# Tuning a helical minibinder against a bacterial glutaredoxin

The starting design is a 69-residue minibinder that rests two helices against a bacterial glutaredoxin.

Target sequence: MDTTQQRIIDIVKNNNVVLFVKGTEQLPMCGFSSSAISILRACGVENIFTFNVEDENVRQGIREYSNFPTFPQLYVKGEFIGGSDIMVEMYENGELQKVLNA

Starting design: PPPETPEERALKEELKKQLRELSKLIRKYNRIKRKAREEGGSSEPPERILKRLSAAYLAIFEALMAVSQ

Here is the predicted structure of the unmutated complex.
């Protein structure tokens, strides 16, 4: 297991809610990341652990880890949940709130 | 720029729907892969499927971006 994969594992295991984004929570780089942050705040998640994926090696490692090619990427309790598209759906039907509270 | 037509809106919504369905499949097969590894079995079958799903997701994502320009 390489060092990049171990970093990703440590991040998702050591933090309850992890959002990999381009940019920071205050200055998201794209509208999809902004939407994901807004949804998590609407769910009552005040301190989102955002990992800024500026390093291409880290970005590629995350894509390989999840087999998900875009950002943002949400992880809850170590499990890959999805990107902004599924977060919108899960928020609207209440499933995201259940996952966050489980 | 001119306002979005109903046809453009409908296409964007269909592409978004396809992305959501692909996201659900990717999550499902990631669970299958993780379970196979925890049980000492081969994760190669779900990994093969996941590579195809990832490529499909990216292609549809790029189509959505093109319609949104």
């Amino acid at each position: 297991m390489d060092t990049t994969q171990q970093r990703i594992i440590d991040i998702v295991k050591n933090n309850n809610v992890v959002l990999f984004v381009k940019g920071t929570e205050q200055l998201p780089m794209c509208g999809f990341s902004s939407s994901a942050i807004s949804i998590l705040r609407a769910c009552g998640v005040e301190n989102i652990f955002t990992f800024n994926v500026e390093d291409e090696n880290v970005r590629q490692g995350i894509r390989e880890y999840s087999n998900f090619p875009t950002f943002p990427q949400l992880y809850v309790k170590g499990e890959f949940i999805g990107g902004s598209d599924i977060m919108v759906e899960m928020y609207e039907n209440g499933e995201l709130q259940k996952v966050l509270n489980a | 720029p001119p306002p979005e037509t109903p046809e453009e809106r409908a296409l964007k919504e269909e592409l978004k729907k396809q992305l959501r369905e692909l996201s659900k499949l990717i999550r499902k097969y990631n669970r299958i892969k993780r379970k196979a590894r925890e049980e000492g079995g081969s994760s190669e079958p779900p990994e093969r499927i996941l590579k195809r799903l990832s490529a499909a997701y990216l292609a549809i994502f790029e189509a959505l971006m093109a319609v949104s320009q």

On the binder's first helix, R20 and K24 form salt bridges with target E89, R27 and R31 pair with target E79, and N30 hydrogen-bonds to target S66 and N67. On the second, Y57 lies against the target loop F68, P69 and T70 and hydrogen-bonds to target D85, while F61 and M65 cover target F32.

All structures and effects here come from computational prediction, and none has been confirmed by experiment. Each mutant makes substitutions in the binder and is compared with the template, the best design so far.

## Mutant 1

Problem: What does L to A at position 58 do?

Solution: The predicted effect is neutral, and the template stays. Alanine still meets target P69 on the second helix's contact face, so leucine's extra bulk seems dispensable.

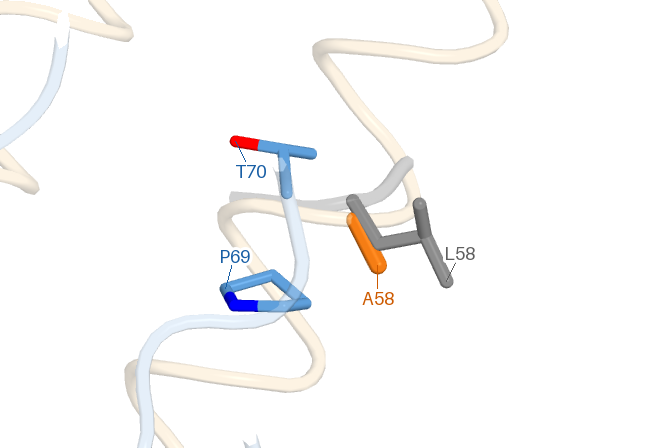
L to A at position 58 beside target P69 and T70, with the old side chain gray, the new one orange and target residues blue. Dashes in these pictures mark polar contacts in a single prediction; some don't hold up in repeat predictions, and the text doesn't count them.

## Mutant 2

Problem: How does M to I at position 65 fare?

Solution: The modelled interface is about as good, so methionine remains. The side chain trades target F32 for P28, apparently an even exchange of nonpolar contacts.

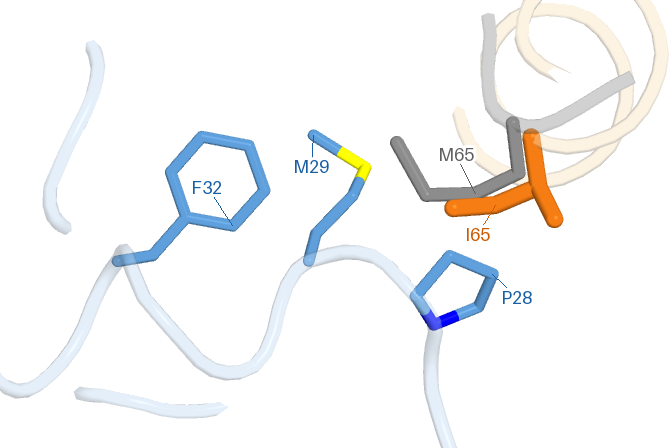
M to I at position 65 near target P28, M29 and F32.

## Mutant 3

Problem: What follows from I to T at position 26, K to Q at 33 and Y to W at 57?

Solution: The predicted effect is strongly negative, with no reliable placement on the target. In the template, I26 and Y57 both contact target F68, while K33 is peripheral. Polar threonine or bulky tryptophan could spoil that packing, but neither is tested alone.

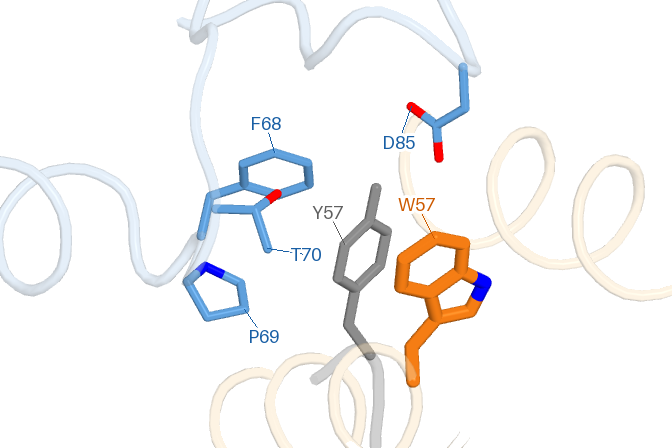
Y to W at position 57, overlaid on the template's pose, with target F68, P69, T70 and D85.

## Mutant 4

Problem: What about L to M at position 19, K to I at 33 and L to M at 50?

Solution: This mutant is predicted to bind more weakly. Position 19 still grazes target D85 and position 50 still meets target N67. Position 33 loses its faint touch on target Y65 and N67, too little to explain the decline clearly.

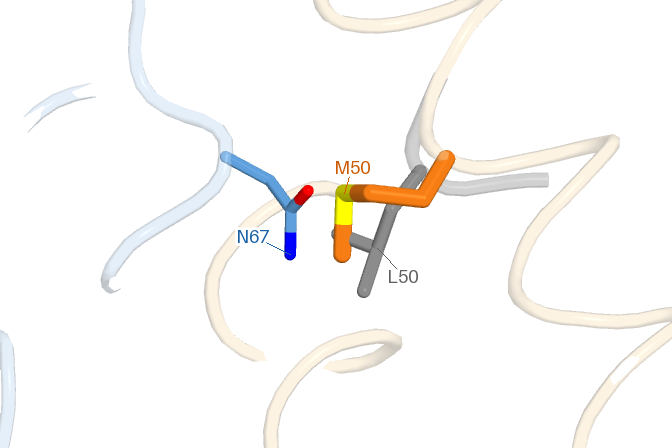
L to M at position 50 beside target N67.

## Mutant 5

Problem: What happens with L to F at position 19, L to K at 50 and Y to I at 57?

Solution: The modelled interface deteriorates sharply, leaving no trustworthy pose. Isoleucine lacks the ring that covers the target loop and the hydroxyl that reaches target D85. The added bulk at 19 or charge at 50 may also contribute.

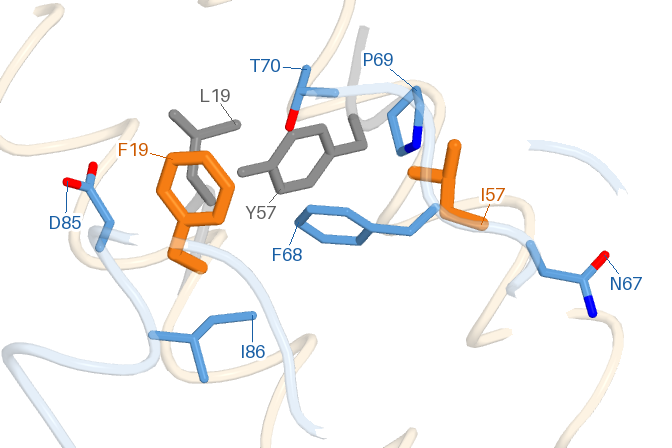
Y to I at position 57 and L to F at 19, with target N67 to T70, D85 and I86.

## Mutant 6

Problem: How do K to V at position 24 and L to I at 58 fare?

Solution: The predicted effect is negative. Valine gives up lysine's salt bridge to target E89 and most of its contact with I86, a plausible cost, while binder I58 retains target P69. Binder N30 also loses its hydrogen bond to target N67, though binder R34 gains one to target G78's backbone.

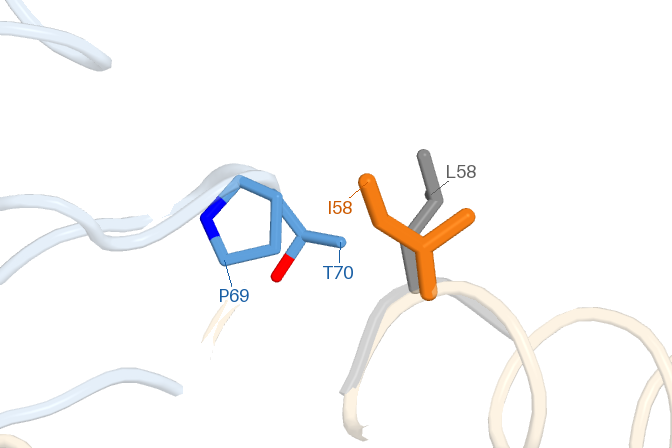
L to I at position 58 near target P69 and T70.

## Mutant 7

Problem: What comes of R to M at position 27 with N to D at 30?

Solution: The mutant is predicted to bind far more weakly. Methionine leaves target E79 and I81 for I86. Aspartate keeps the hydrogen bond to target N67 but loses the one to S66's backbone, probably because it lacks asparagine's hydrogen donor. Both also make the binder more negative near an acidic surface.

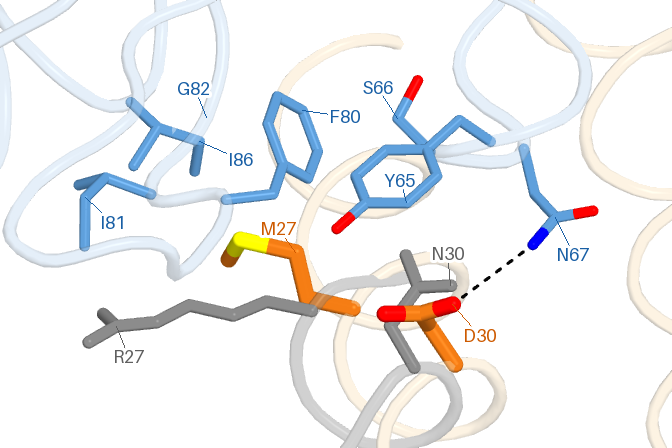
R to M at position 27 and N to D at 30, with target Y65 to N67, F80 to G82 and I86.

## Mutant 8

Problem: What do L to Y at position 50 and S to Y at 54 do?

Solution: The predicted effect is strongly negative, and the pose becomes uncertain. In the template, L50 rests on target N67 and S54 skims N67 to P69. Two aromatic rings may crowd this loop.

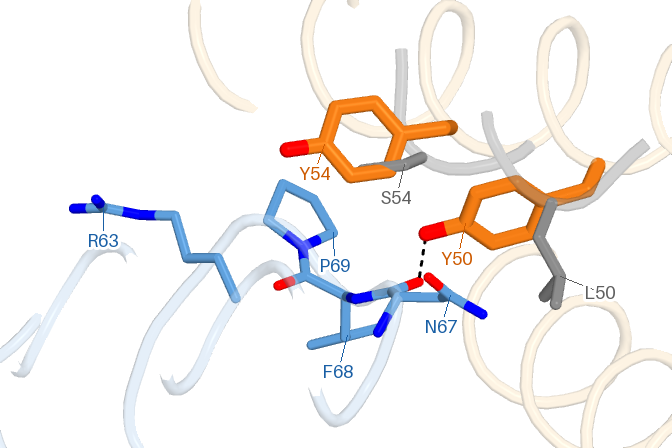
S to Y at position 54 and L to Y at 50, near target R63 and N67 to P69.

## Mutant 9

Problem: What about S to V at position 23 with F to H at 61?

Solution: The modelled interface improves, and this becomes the template. Where serine only brushed the target, valine nestles against F68 and I86, suitably nonpolar partners. Histidine keeps target T70 but releases F32. Binder I26 shifts from target F68 to N67, and binder R27 gains target F80. Valine's packing is an appealing explanation, though the substitutions are not separated.

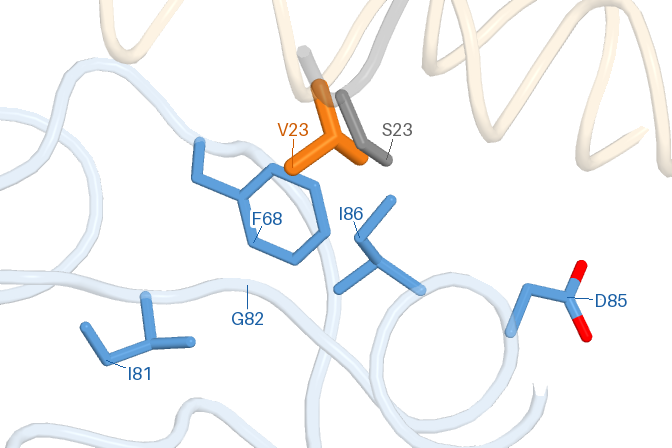
S to V at position 23 among target F68, I81, G82, D85 and I86.

## Mutant 10

Problem: What follows from K to R at position 16, I to V at 60 and E to L at 62?

Solution: The predicted effect is positive, and all three enter the template. None of these positions holds a lasting target contact before or after, so contacts do not explain the gain.

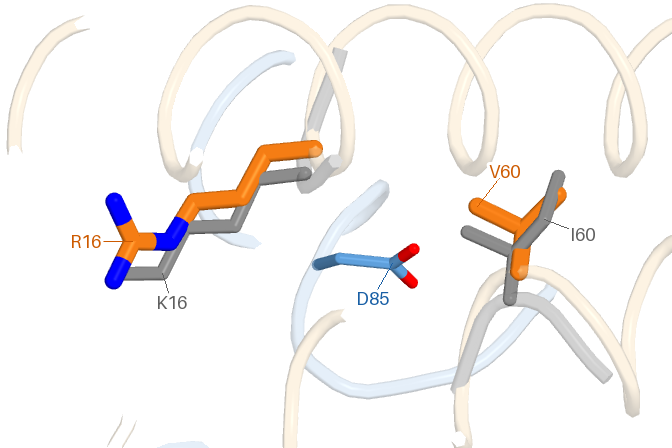
K to R at position 16 and I to V at 60, with target D85.

## Mutant 11

Problem: What does L to M at position 19 do alone?

Solution: The prediction is essentially unchanged, so leucine stays. Methionine settles closer against target D85, but a nonpolar chain may gain little from a charged partner.

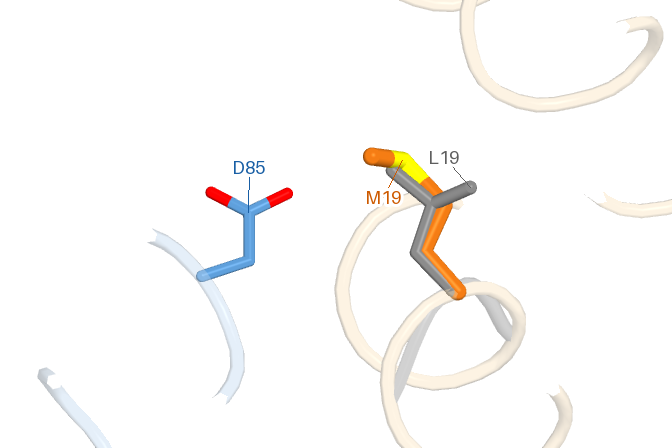
L to M at position 19 beside target D85.

## Mutant 12

Problem: How does Y to A at position 57 fare?

Solution: This mutant is predicted to bind much more weakly. Alanine retains target P69 but loses F68, T70 and the hydrogen bond to D85. As a lone substitution, it points to tyrosine as an anchor.

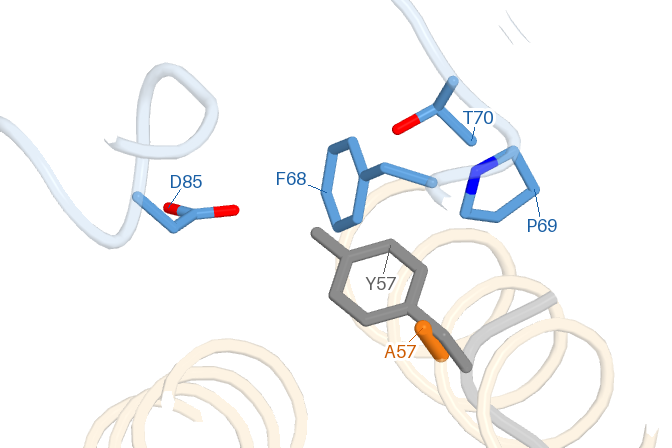
Y to A at position 57 with target F68, P69, T70 and D85.

## Mutant 13

Problem: What comes of L to F at position 19, I to V at 26 and K to Y at 33?

Solution: The modelled interface deteriorates badly, with no dependable pose. Valine shortens a side chain resting on target N67, while rings replace residues that only graze the target. Lost packing or crowding could be responsible.

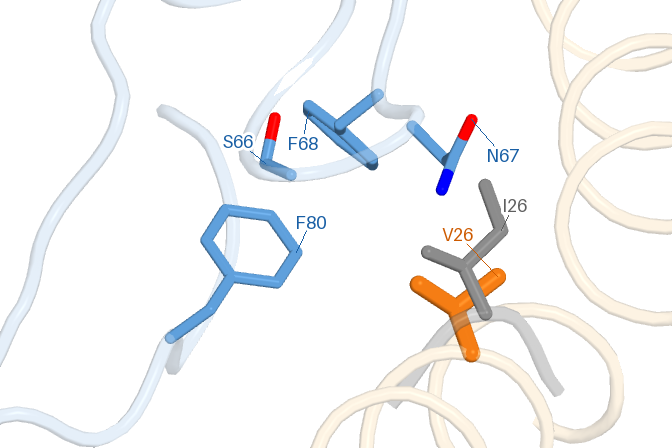
I to V at position 26 near target S66, N67, F68 and F80.

## Mutant 14

Problem: What does R to N at position 27 do?

Solution: The predicted effect is strongly negative. Arginine lies along target F80 and I81, whereas the shorter asparagine touches E79 and hydrogen-bonds to F80's backbone. Despite new contacts elsewhere, binder V23 and K24 lose target I86, and K24 loses its salt bridge to target E89. Arginine's reach and charge may help seat the first helix.

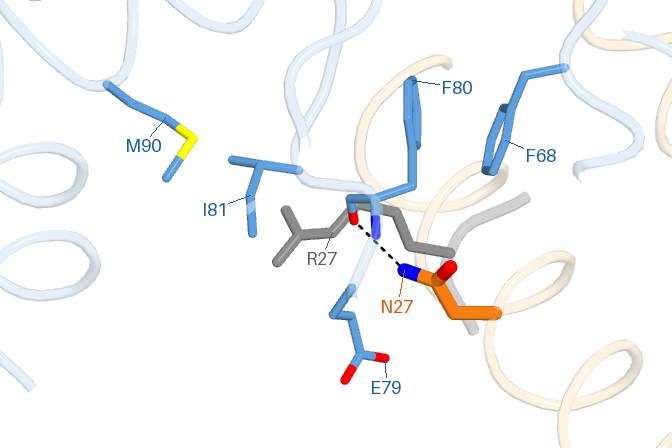
R to N at position 27 with target F68, E79 to I81 and M90.

## Mutant 15

Problem: What about L to I at position 19 with L to Y at 50?

Solution: The mutant is predicted to bind far more weakly, and its placement is unresolved. Position 19 scarcely reaches target D85 in the template. Tyrosine at 50, beside target N67, recurs from mutant 8, making it a suspect without isolating it.

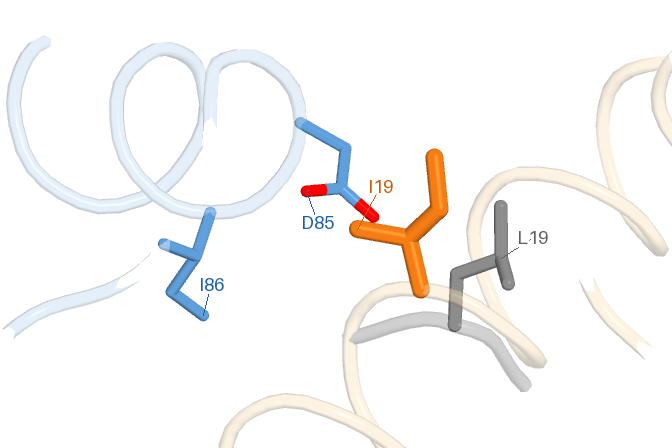
L to I at position 19, overlaid on the template's pose, with target D85 and I86.

## Mutant 16

Problem: How do L to Q at position 50 and S to W at 54 fare?

Solution: The modelled interface deteriorates steeply, and no credible pose emerges. Glutamine makes the contact with target N67 polar, while tryptophan may not fit where serine skims the loop.

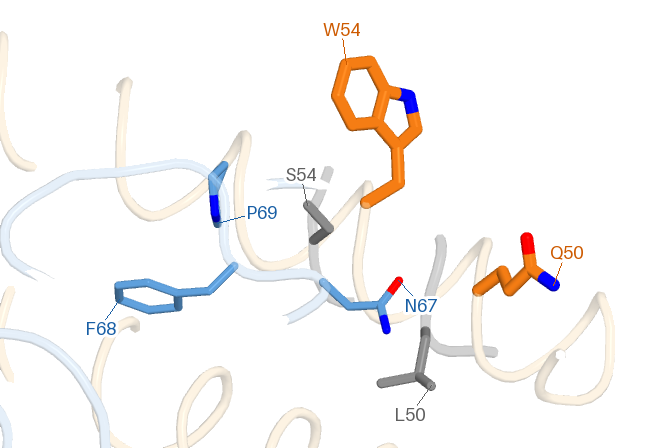
S to W at position 54 and L to Q at 50, overlaid on the template's pose, with target N67 to P69.

## Mutant 17

Problem: What happens with V to S at position 23, Y to A at 57 and H to F at 61?

Solution: The predicted effect is strongly negative, and the binder shifts. Serine keeps target I86 but loses F68, and positions 57 and 61 disengage. Binder R16, L19 and L22 gain contacts, while N30's hydrogen bonds and R31's salt bridge vanish. Mutant 12 suggests that losing tyrosine could suffice for the decline.

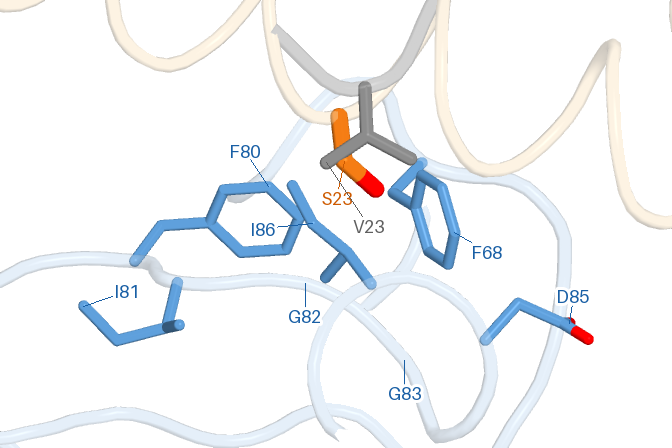
V to S at position 23 with target F68, F80 to G83, D85 and I86.

## Mutant 18

Problem: What follows from R to Y at position 20 with V to T at 23?

Solution: The predicted effect is neutral, and the template stands. Threonine, shaped like valine, retains target F68 and I86. Tyrosine keeps arginine's packing on target I86 and E89, but binder positions 20 and 24 both lose their salt bridges to E89, suggesting that packing can compensate.

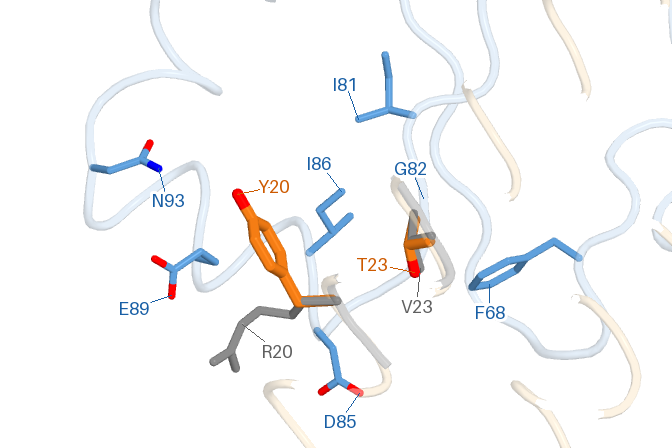
V to T at position 23 and R to Y at 20, with target F68, I81, G82, D85, I86, E89 and N93.

## Mutant 19

Problem: What does E to Q at position 47 do?

Solution: This mutant is predicted to bind more tightly and becomes the template. Glutamate, on the second helix, makes no lasting contact, whereas glutamine hydrogen-bonds to target N67. Its neutral amide can both donate and accept, which likely suits an asparagine partner.

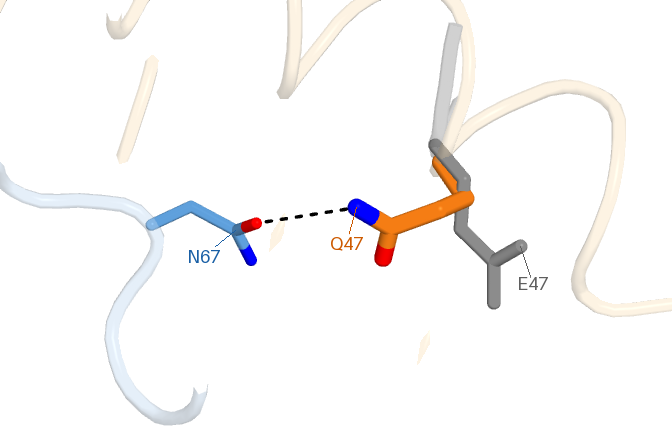
E to Q at position 47 beside target N67.

## What this target wants

The best design is mutant 19, which carries R16, V23, Q47, V60, H61 and L62. Its interface is confidently modelled, and it is predicted to bind far more tightly than the start.

Final design: PPPETPEERALKEELRKQLRELVKLIRKYNRIKRKAREEGGSSEPPQRILKRLSAAYLAVHLALMAVSQ

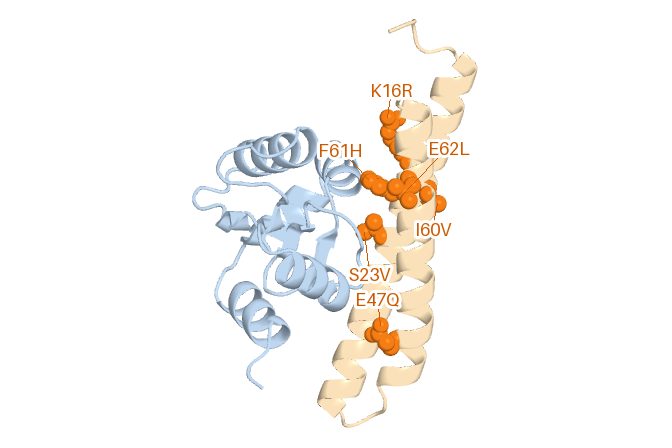
The final complex, with the target pale blue, the binder pale orange and side chains that differ from the start as orange spheres.

The predictions most clearly favor binder Y57, spanning the target loop and reaching D85, and binder R27, along the target strand at F80 and I81. They also favor amides around target N67, supplied by binder Q47 and N30, and a compact branched residue at 23 against target F68 and I86. Basic binder residues at 20, 24 and 31 complement target E89 and E79, though the E89 salt bridges appear replaceable. Positions 58 and 65 tolerate some nonpolar alternatives.

The predictions argue against shortening Y57 or R27. More tentatively, since these substitutions only come in combinations, they disfavor aromatic rings at binder positions 19 and 54 and replacing L50.